Researcher: The target is prefoldin subunit 5, and the binder is a 93-residue minibinder.
Target sequence: MAVSLGQLPLQQLEALRTQLEQELDFLSTSVQQLKVAQTKFVESKECLSKLNKDNAGKELLVPLTSSMYVPGHLNDVEHVMVDIGTGYYVEKTVEEAKEFFQRKIDFLTKQIEKIQPVLQEKFALKQAVTETFNARIQQQLQAMQQQQPSTSKA
Starting binder sequence: SSKLVEVVKEIIAAYKRGEITEVELAESVKQALLEYKEEEREDREKFKRVVKEIVKLLKEVLNPEDLLFLIAEIIAEDEDIRQVFIELYKESQ

Structure prediction before any mutation:
């Protein structure tokens, strides 16, 4: 059953607009969070490029707590421990870790691509609902002004 | 106590055993939700409570990024399920 926006009562138009606003807020926030996660994986992949023989033995500060660091040196620049999603760390070569992060980046891209069309559709619908609501309000205001009291004559 | 909750627990157990990936977990949970939605079309409040319990179970085993991946997969194609997640999200604020 198809229902034209122009046939909906004003209360239903307002409820639909509110629902669409909530959906758009949720979806856009979800896309933003996916992009933030993607950026973090890109940064992790870039950091792996700095683990090489040219940097072996260089001094760095190792955190013991958020407020305390000790000097240390990189001993193994060919292997890393990667959290694979459950707090369980697995040893990987640098190249294996780059591939792991690249797969995460690619999957995030696919998820963003799935949500973007839904965002575009809901935004267009919200605009149409808003325009219909505003047009109906203007029609009601004009109808009320045309109902002004008639001047009677004796 | 719900049959759907028991199904999701088995899917989570397979994930924990390394038998499926986070992508396969998301697809399996999505399909289970879709089937349950069709079986319980007339009791939306029961469906919403079951979804809330499932989200709790998933939060216990997934890091935030993988949970985000799963939710995005679930909500992308079904408007009714998407609306349930939006309501739960707003209630958690």
């Amino acid at each position: 059953m198809a229902v034209s926006l122009g046939q909906l009562p004003l209360q239903q138009l307002e409820a639909l607009r509110t629902q669409l606003e909530q959906e758009l807020d949720f979806l856009s926030t979800s896309v933003q969070q996916l992009k933030v996660a993607q950026t973090k994986f890109v940064e992790s992949k870039e950091c792996l490029s700095k683990l090489n023989k040219d940097n072996a033995g260089k001094e760095l500060l190792v955190p013991l707590t958020s407020s305390m660091y000790v000097p240390g040196h990189l001993n193994d620049v060919e292997h890393v421990m990667v959290d694979i999603g459950t707090g369980y760390y697995v040893e990987k070569t640098v190249e294996e870790a780059k591939e792991f992060f690249q797969r995460k980046i690619d999957f995030l891209t696919k998820q963003i691509e799935k949500i973007q069309p839904v965002l575009q559709e809901k935004f267009a619908l919200k605009q149409a609902v808003t325009e219909t609501f505003n047009a109906r309000i203007q029609q009601q205001l004009q109808a009320m002004q045309q109902q002004q009291p008639s001047t009677s004559k004796a | 106590s719900s049959k759907l909750v028991e199904v999701v627990k088995e899917i989570i157990a397979a994930y924990k055993r390394g038998e499926i990936t986070e992508v396969e977990l998301a697809e399996s949970v999505k399909q289970a939700l879709l089937e349950y939605k069709e079986e319980e079309r007339e009791d939306r409040e029961k469906f919403k409570r079951v979804v809330k319990e499932i989200v709790k179970l998933l939060k216990e085993v997934l890091n935030p990024e993988d949970l985000l991946f799963l939710i995005a997969e679930i909500i992308a194609e079904d408007e009714d399920i998407r609306q349930v997640f939006i309501e739960l999200y707003k209630e958690s604020q």
Every effect discussed here rests on how a structure prediction model scores the interface, so structures and outcomes alike are computed, not measured. The first mutation is Y89W, in the binder's helix 5. What does Tyr89 do beforehand?

Modeller: Tyr89 lies against the target's Phe26. The Y89W mutant is expected to be a much stronger binder, and it becomes the incumbent. Trp89 keeps Phe26 and adds contact with target Asp25, probably because its larger aromatic surface covers more of the target.

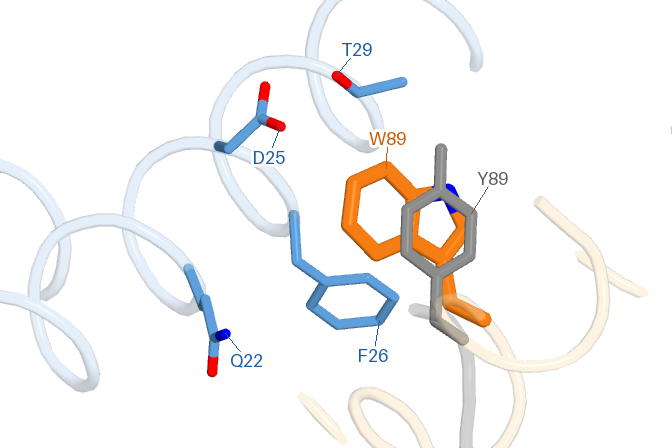
Y89W, with the old side chain in gray, the new one in orange and target residues Gln22, Asp25, Phe26 and Thr29 in blue. These views use one predicted model apiece and draw its polar contacts as dashes; the description keeps to bonds found in a majority of the models.

Researcher: Next is E22D/A76G, in helices 2 and 4. What are Glu22 and Ala76 touching?

Modeller: Glu22 rests against target Phe100 and Lys104 and forms a salt bridge with Arg103; Ala76 sits on Lys114. The double mutant is expected to reduce affinity, so the incumbent stays. Asp22 pairs with both Arg103 and Lys104 but loses the packing, while Gly76 has only a faint contact with Lys114. Lost side-chain bulk may be the cause, though the two mutations can't be separated.

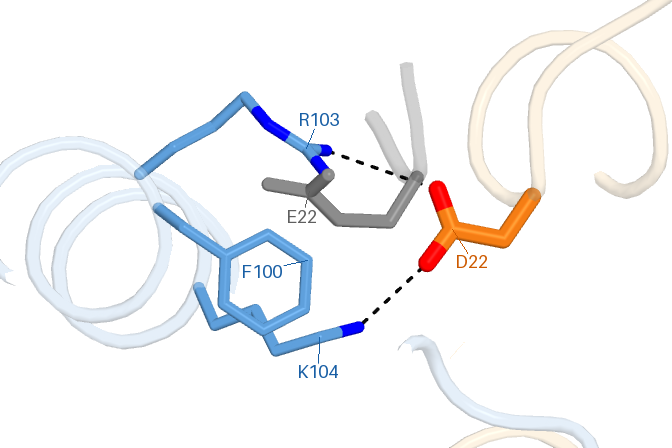
E22D beside target residues Phe100, Arg103 and Lys104.

Researcher: What about R82H in helix 5?

Modeller: Arg82 forms a salt bridge with target Glu23 and lies along Leu27, despite having the like-charged Lys122 nearby. The mutation is predicted to be very harmful, and the incumbent is kept. His82 isn't placed with any confidence. Histidine is shorter and carries much less positive charge, which probably costs the pairing with Glu23.

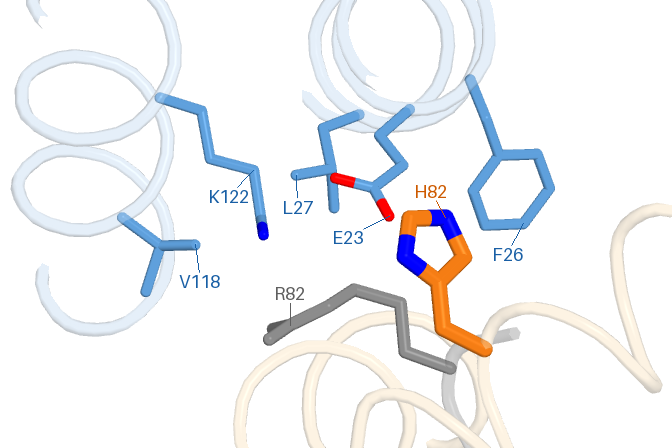
R82H beside target residues Glu23, Phe26, Leu27, Val118 and Lys122.

Researcher: Now E22Q/A72G. Glu22 has the contacts you described; what does Ala72 in helix 4 do?

Modeller: It touches target Leu34 and Gln111. This mutant is expected to be a weaker binder, and the incumbent holds. Gln22 keeps a hydrogen bond to Lys104 but no salt bridge, and Gly72 only grazes Gln111 and Ile115. Losing a negative charge beside two basic residues is a plausible cause, but the glycine may contribute as well.

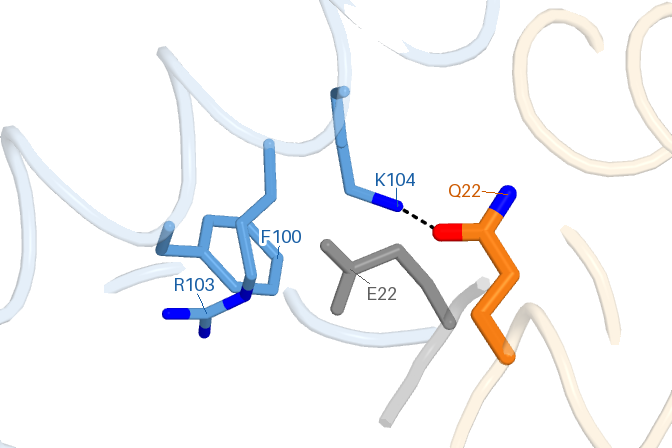
E22Q beside target residues Phe100, Arg103 and Lys104.

Researcher: And E22S/R82Y, which alters both ends of that charge pattern?

Modeller: Here the acid facing Arg103 and the base facing Glu23 are replaced together. Affinity is expected to fall sharply, and the incumbent remains. Neither Ser22 nor Tyr82 is positioned confidently. Both new side chains are uncharged, so the likeliest loss is the two salt bridges.

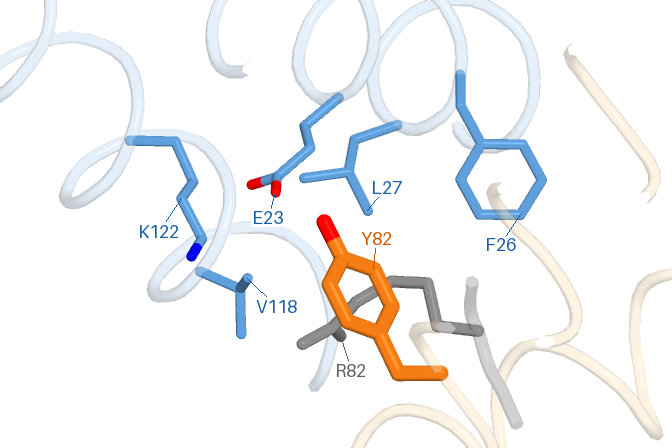
R82Y beside target residues Glu23, Phe26, Leu27, Val118 and Lys122.

Researcher: Then D66N/E73I, both in helix 4. What do those acids hold?

Modeller: Asp66 pairs with target Lys104 and touches Gly85; Glu73 pairs with Lys114 and leans on Phe107. The mutant is expected to be a far weaker binder, leaving the incumbent in place. Asn66 still hydrogen-bonds to Lys104, and Ile73 meets Phe107 and Gln111. Two salt bridges to lysines are gone, which may outweigh the added greasy contact.

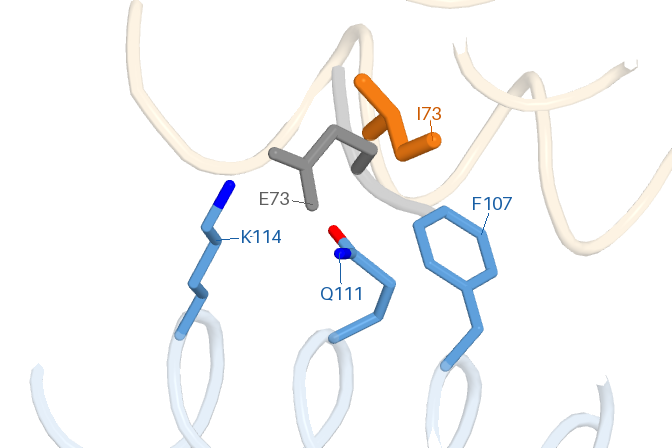
E73I beside target residues Phe107, Gln111 and Lys114.

Researcher: E73D/R82T keeps an acid at 73 but removes the arginine. How does it do?

Modeller: Glu73's bond to Lys114 and Arg82's bond to Glu23 are both at stake. The pair is predicted to be badly harmful, and the incumbent stands. Neither Asp73 nor Thr82 has a reliable position. Loss of the charge at 82 fits the result, as it does for R82H alone; the share due to E73D is unknown.

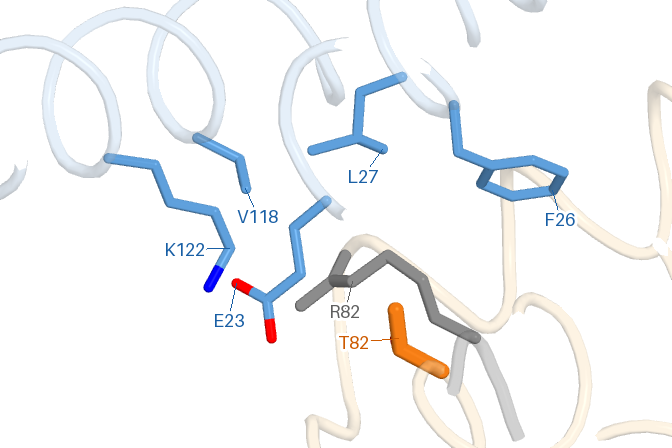
R82T beside target residues Glu23, Phe26, Leu27, Val118 and Lys122.

Researcher: V23I/A76I enlarges two nonpolar side chains. What do the originals reach?

Modeller: Val23, in helix 2, sits on target Phe107, and Ala76, in helix 4, on Lys114. The mutant is expected to enhance affinity and becomes the new incumbent. Ile23 reaches Arg103 as well as Phe107, and Ile76 touches Gln111, Lys114 and Ile115. Extra nonpolar surface is the likely benefit, though the two mutations aren't tested apart.

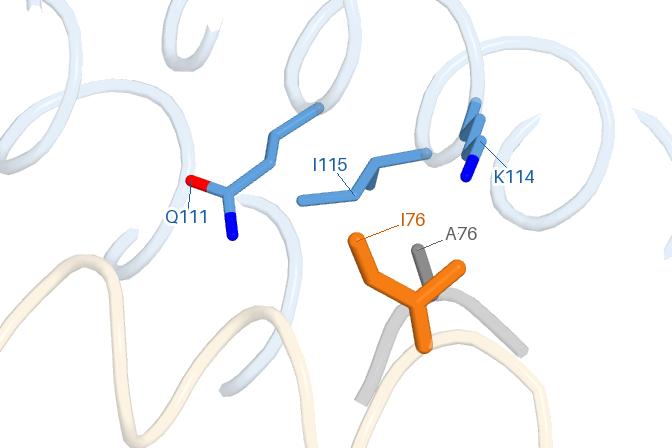
A76I beside target residues Gln111, Lys114 and Ile115.

Researcher: From that incumbent, F85Y adds one hydroxyl in helix 5. What is Phe85's role?

Modeller: It lies against target Phe26. The mutation is predicted to be very harmful, so the incumbent stays. Tyr85 still touches Phe26, so the contacts don't account for the size of the drop. A polar hydroxyl may simply be unwelcome in a nonpolar spot.

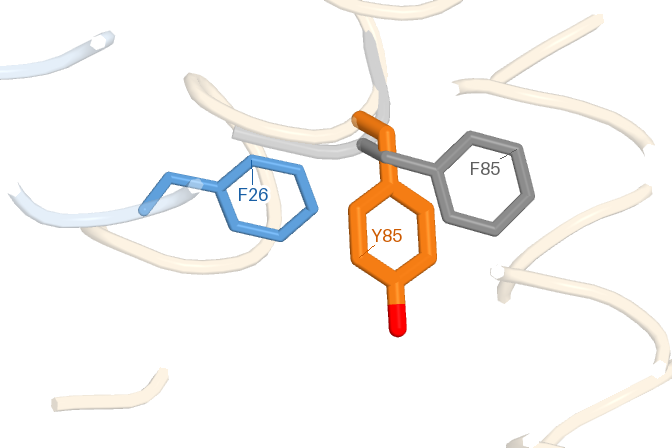
F85Y beside target residue Phe26.

Researcher: K16R/R44Y, in helices 1 and 3?

Modeller: Neither Lys16 nor Arg44 has a steady contact with the target. The mutant is predicted to be harmless, with affinity about level, and the incumbent is retained. Arg16 comes only loosely near target Thr86 and Tyr88, while Tyr44 touches nothing. Positions this peripheral would be expected to matter little.

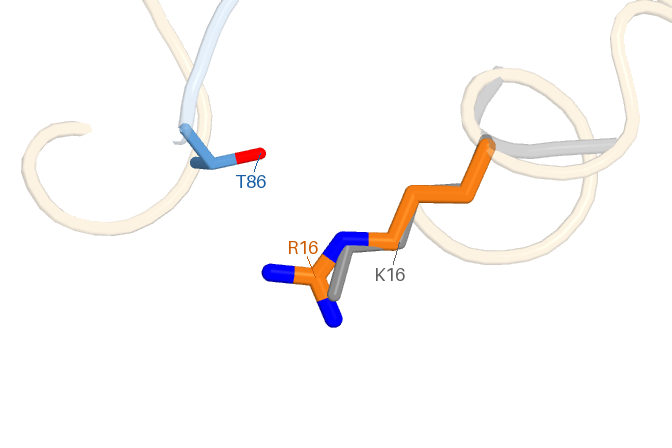
K16R beside target residue Thr86.

Researcher: V61L/E79M pairs helix 3 with helix 5. What is there to lose?

Modeller: Val61 has only slight contact with target Ile84, Gly85 and Thr86, but Glu79 forms a salt bridge with Lys122. The mutant is expected to be a much weaker binder; the incumbent is unchanged. Leu61 has no steady contact, and Met79 merely brushes Lys122. The missing charge pair is a reasonable suspect, but V61L isn't ruled out.

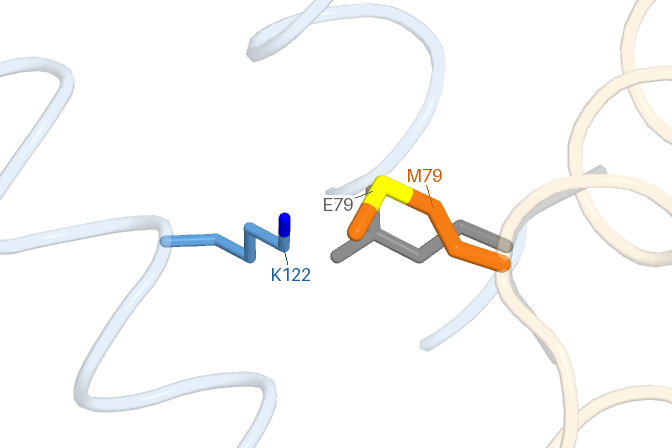
E79M beside target residue Lys122.

Researcher: I86R puts a charge in helix 5. What does Ile86 touch?

Modeller: Target Glu23 and Phe26. The mutation is expected to reduce affinity, and the incumbent keeps its place. Arg86 lies on Gln22 and Phe26, and the neighboring Gln83 loses its hydrogen bond to Glu23. A charged side chain probably suits the surface beside Phe26 less well than a nonpolar one.

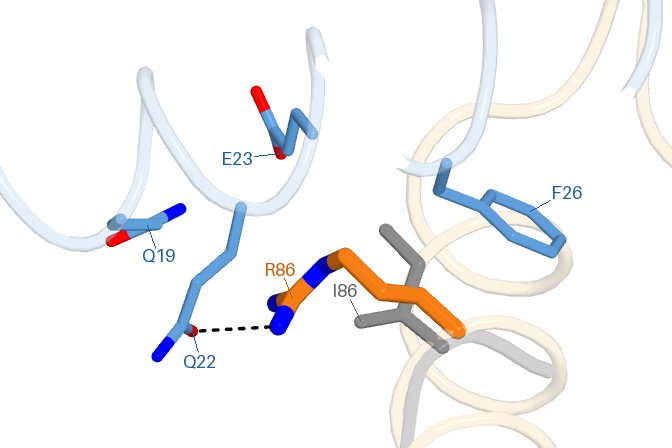
I86R beside target residues Gln19, Gln22, Glu23 and Phe26.

Researcher: And I23F/I86Q, with a bulkier group at 23 and a neutral polar one at 86?

Modeller: Ile23 contacts Arg103 and Phe107; Ile86 is as before. Affinity is expected to drop steeply, and the incumbent survives. Phe23 touches Arg103, Lys104 and Phe107, and Gln86 touches Gln22, Glu23 and Phe26. Direct contacts are largely kept, so they don't explain the loss, and neither mutation can be singled out.

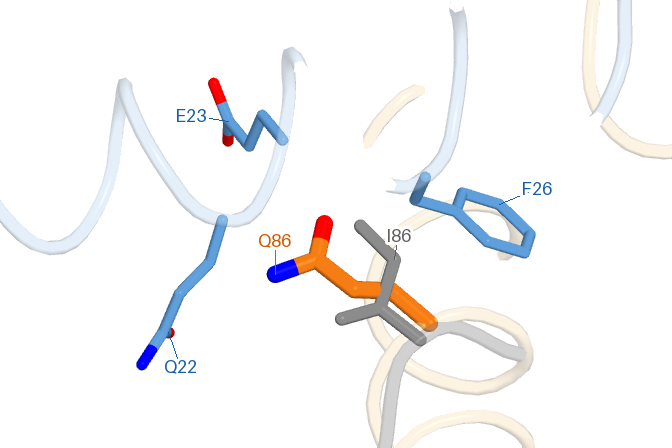
I86Q beside target residues Gln22, Glu23 and Phe26.

Researcher: T21D places an acid in the loop before helix 2. What does Thr21 contact?

Modeller: It rests on target Arg103. The mutation is predicted to be strongly harmful, and the incumbent stays. Asp21 does form a salt bridge with Arg103, but binder Glu22 loses its own. The new acid may be competing for the same arginine rather than adding to the attraction.

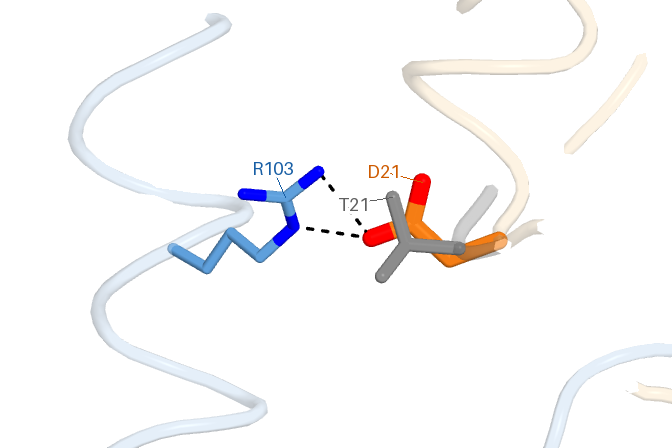
T21D beside target residue Arg103.

Researcher: E22L tests position 22 alone. What does Glu22 hold in this incumbent?

Modeller: Salt bridges with both Arg103 and Lys104. The mutant is expected to be a far weaker binder, so the incumbent remains. Leu22 has no steady target contact, and binder Thr21 and Ile23 both lose touch with Arg103. An uncharged side chain can't pair with these two basic residues, the likeliest reason for the drop.

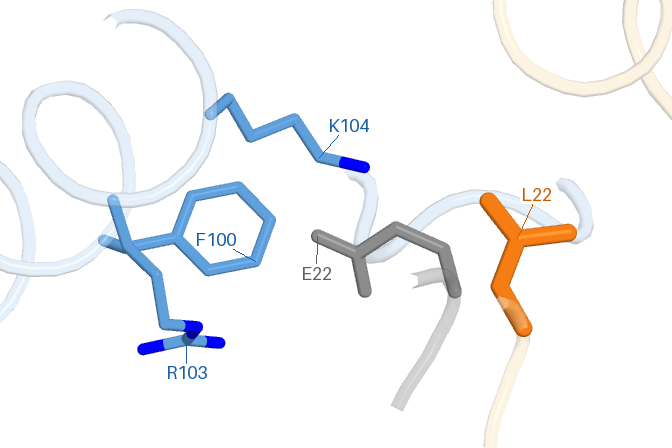
E22L beside target residues Phe100, Arg103 and Lys104.

Researcher: K90Q, near the end of helix 5?

Modeller: Lys90 lies on target Gln22. The mutation is predicted to be harmless, with no real change, and the incumbent carries on. Gln90 keeps the Gln22 contact, so the lysine's charge seems unnecessary here.

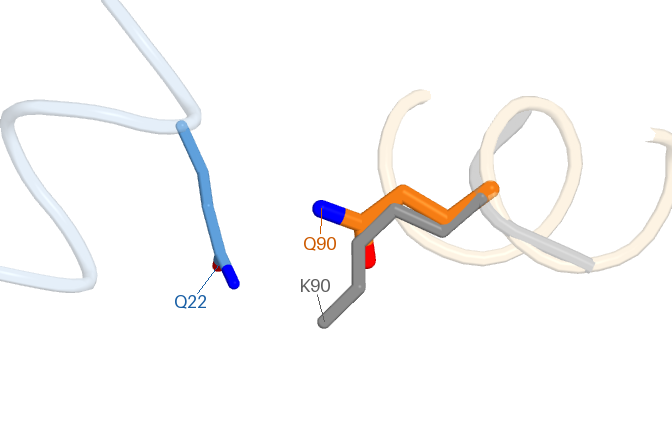
K90Q beside target residue Gln22.

Researcher: K16R/E40N brings back Arg16 with a loop change. Does Glu40 touch the target?

Modeller: No, and Lys16 doesn't steadily either. Affinity is expected to stay about the same, and the incumbent is not replaced. Arg16 comes loosely near Gly85, Thr86 and Tyr88, and Asn40 makes no contact, which fits the flat result.

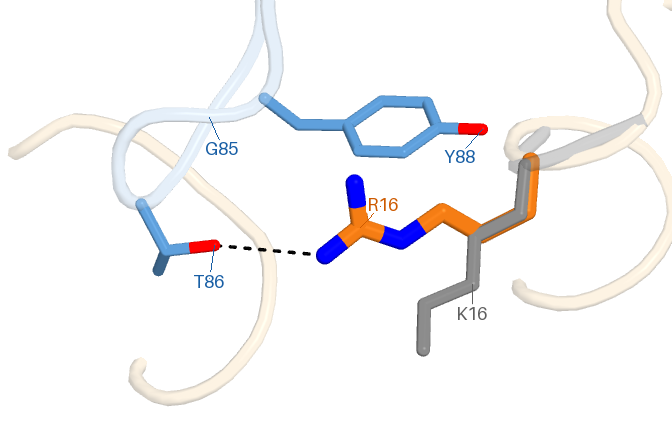
K16R beside target residues Gly85, Thr86 and Tyr88.

Researcher: L62A trims a loop residue. How involved is Leu62?

Modeller: It has only light contact with target Gly85 and Thr86. The mutant is expected to be a weaker binder, and the incumbent stays. Ala62 has the same light contacts, so they don't explain the loss. Elsewhere, Glu22 loses its salt bridge with Lys104.

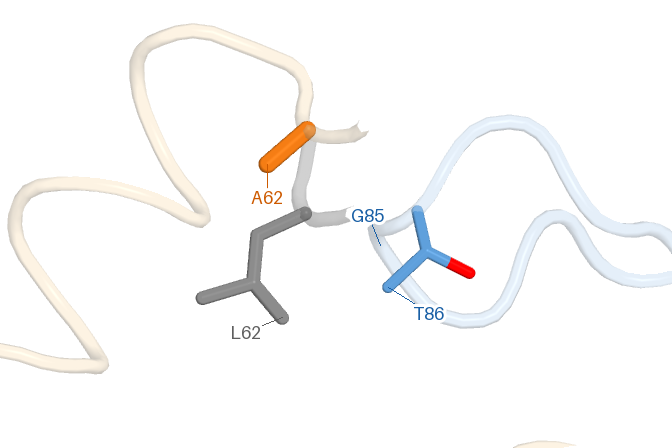
L62A beside target residues Gly85 and Thr86.

Researcher: Which design is best overall?

Modeller: The one carrying Y89W/V23I/A76I, expected to be a much stronger binder than the start.
Final binder sequence: SSKLVEVVKEIIAAYKRGEITEIELAESVKQALLEYKEEEREDREKFKRVVKEIVKLLKEVLNPEDLLFLIAEIIIEDEDIRQVFIELWKESQ

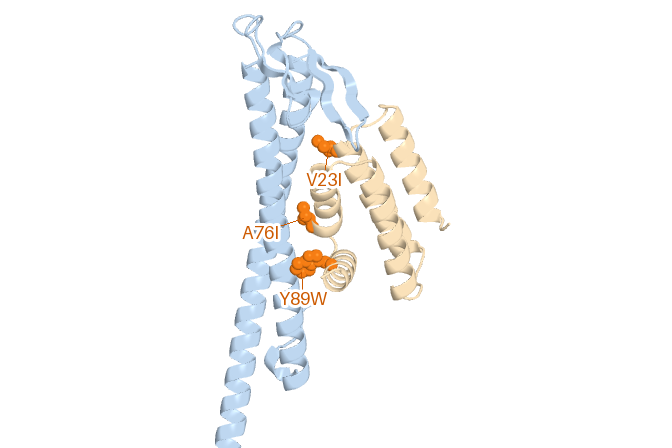
The whole final complex, target pale blue and binder pale orange, with the changed side chains as orange spheres.

Researcher: So what does this target want from a binder?

Modeller: The predictions favor matching its charges around nonpolar contacts. At 22, they favor glutamate facing Arg103 and Lys104: every replacement tried does worse, and E22L does so alone. At 82, they favor arginine facing Glu23, with R82H the clean test. Acids at 66, 73 and 79 face lysines and look worth keeping, but they are only changed in pairs.

Around Phe26, the predictions favor tryptophan at 89, phenylalanine at 85 and a nonpolar side chain at 86. Isoleucines at 23 and 76 look good together, their separate shares unknown. What to avoid is a polar group at 85, a charge at 86, or an extra acid at 21, even one that finds a partner. Leucine at 62 is also favored, for reasons the contacts don't show. Position 90 tolerates glutamine, and 16, 40 and 44 seem to offer little either way.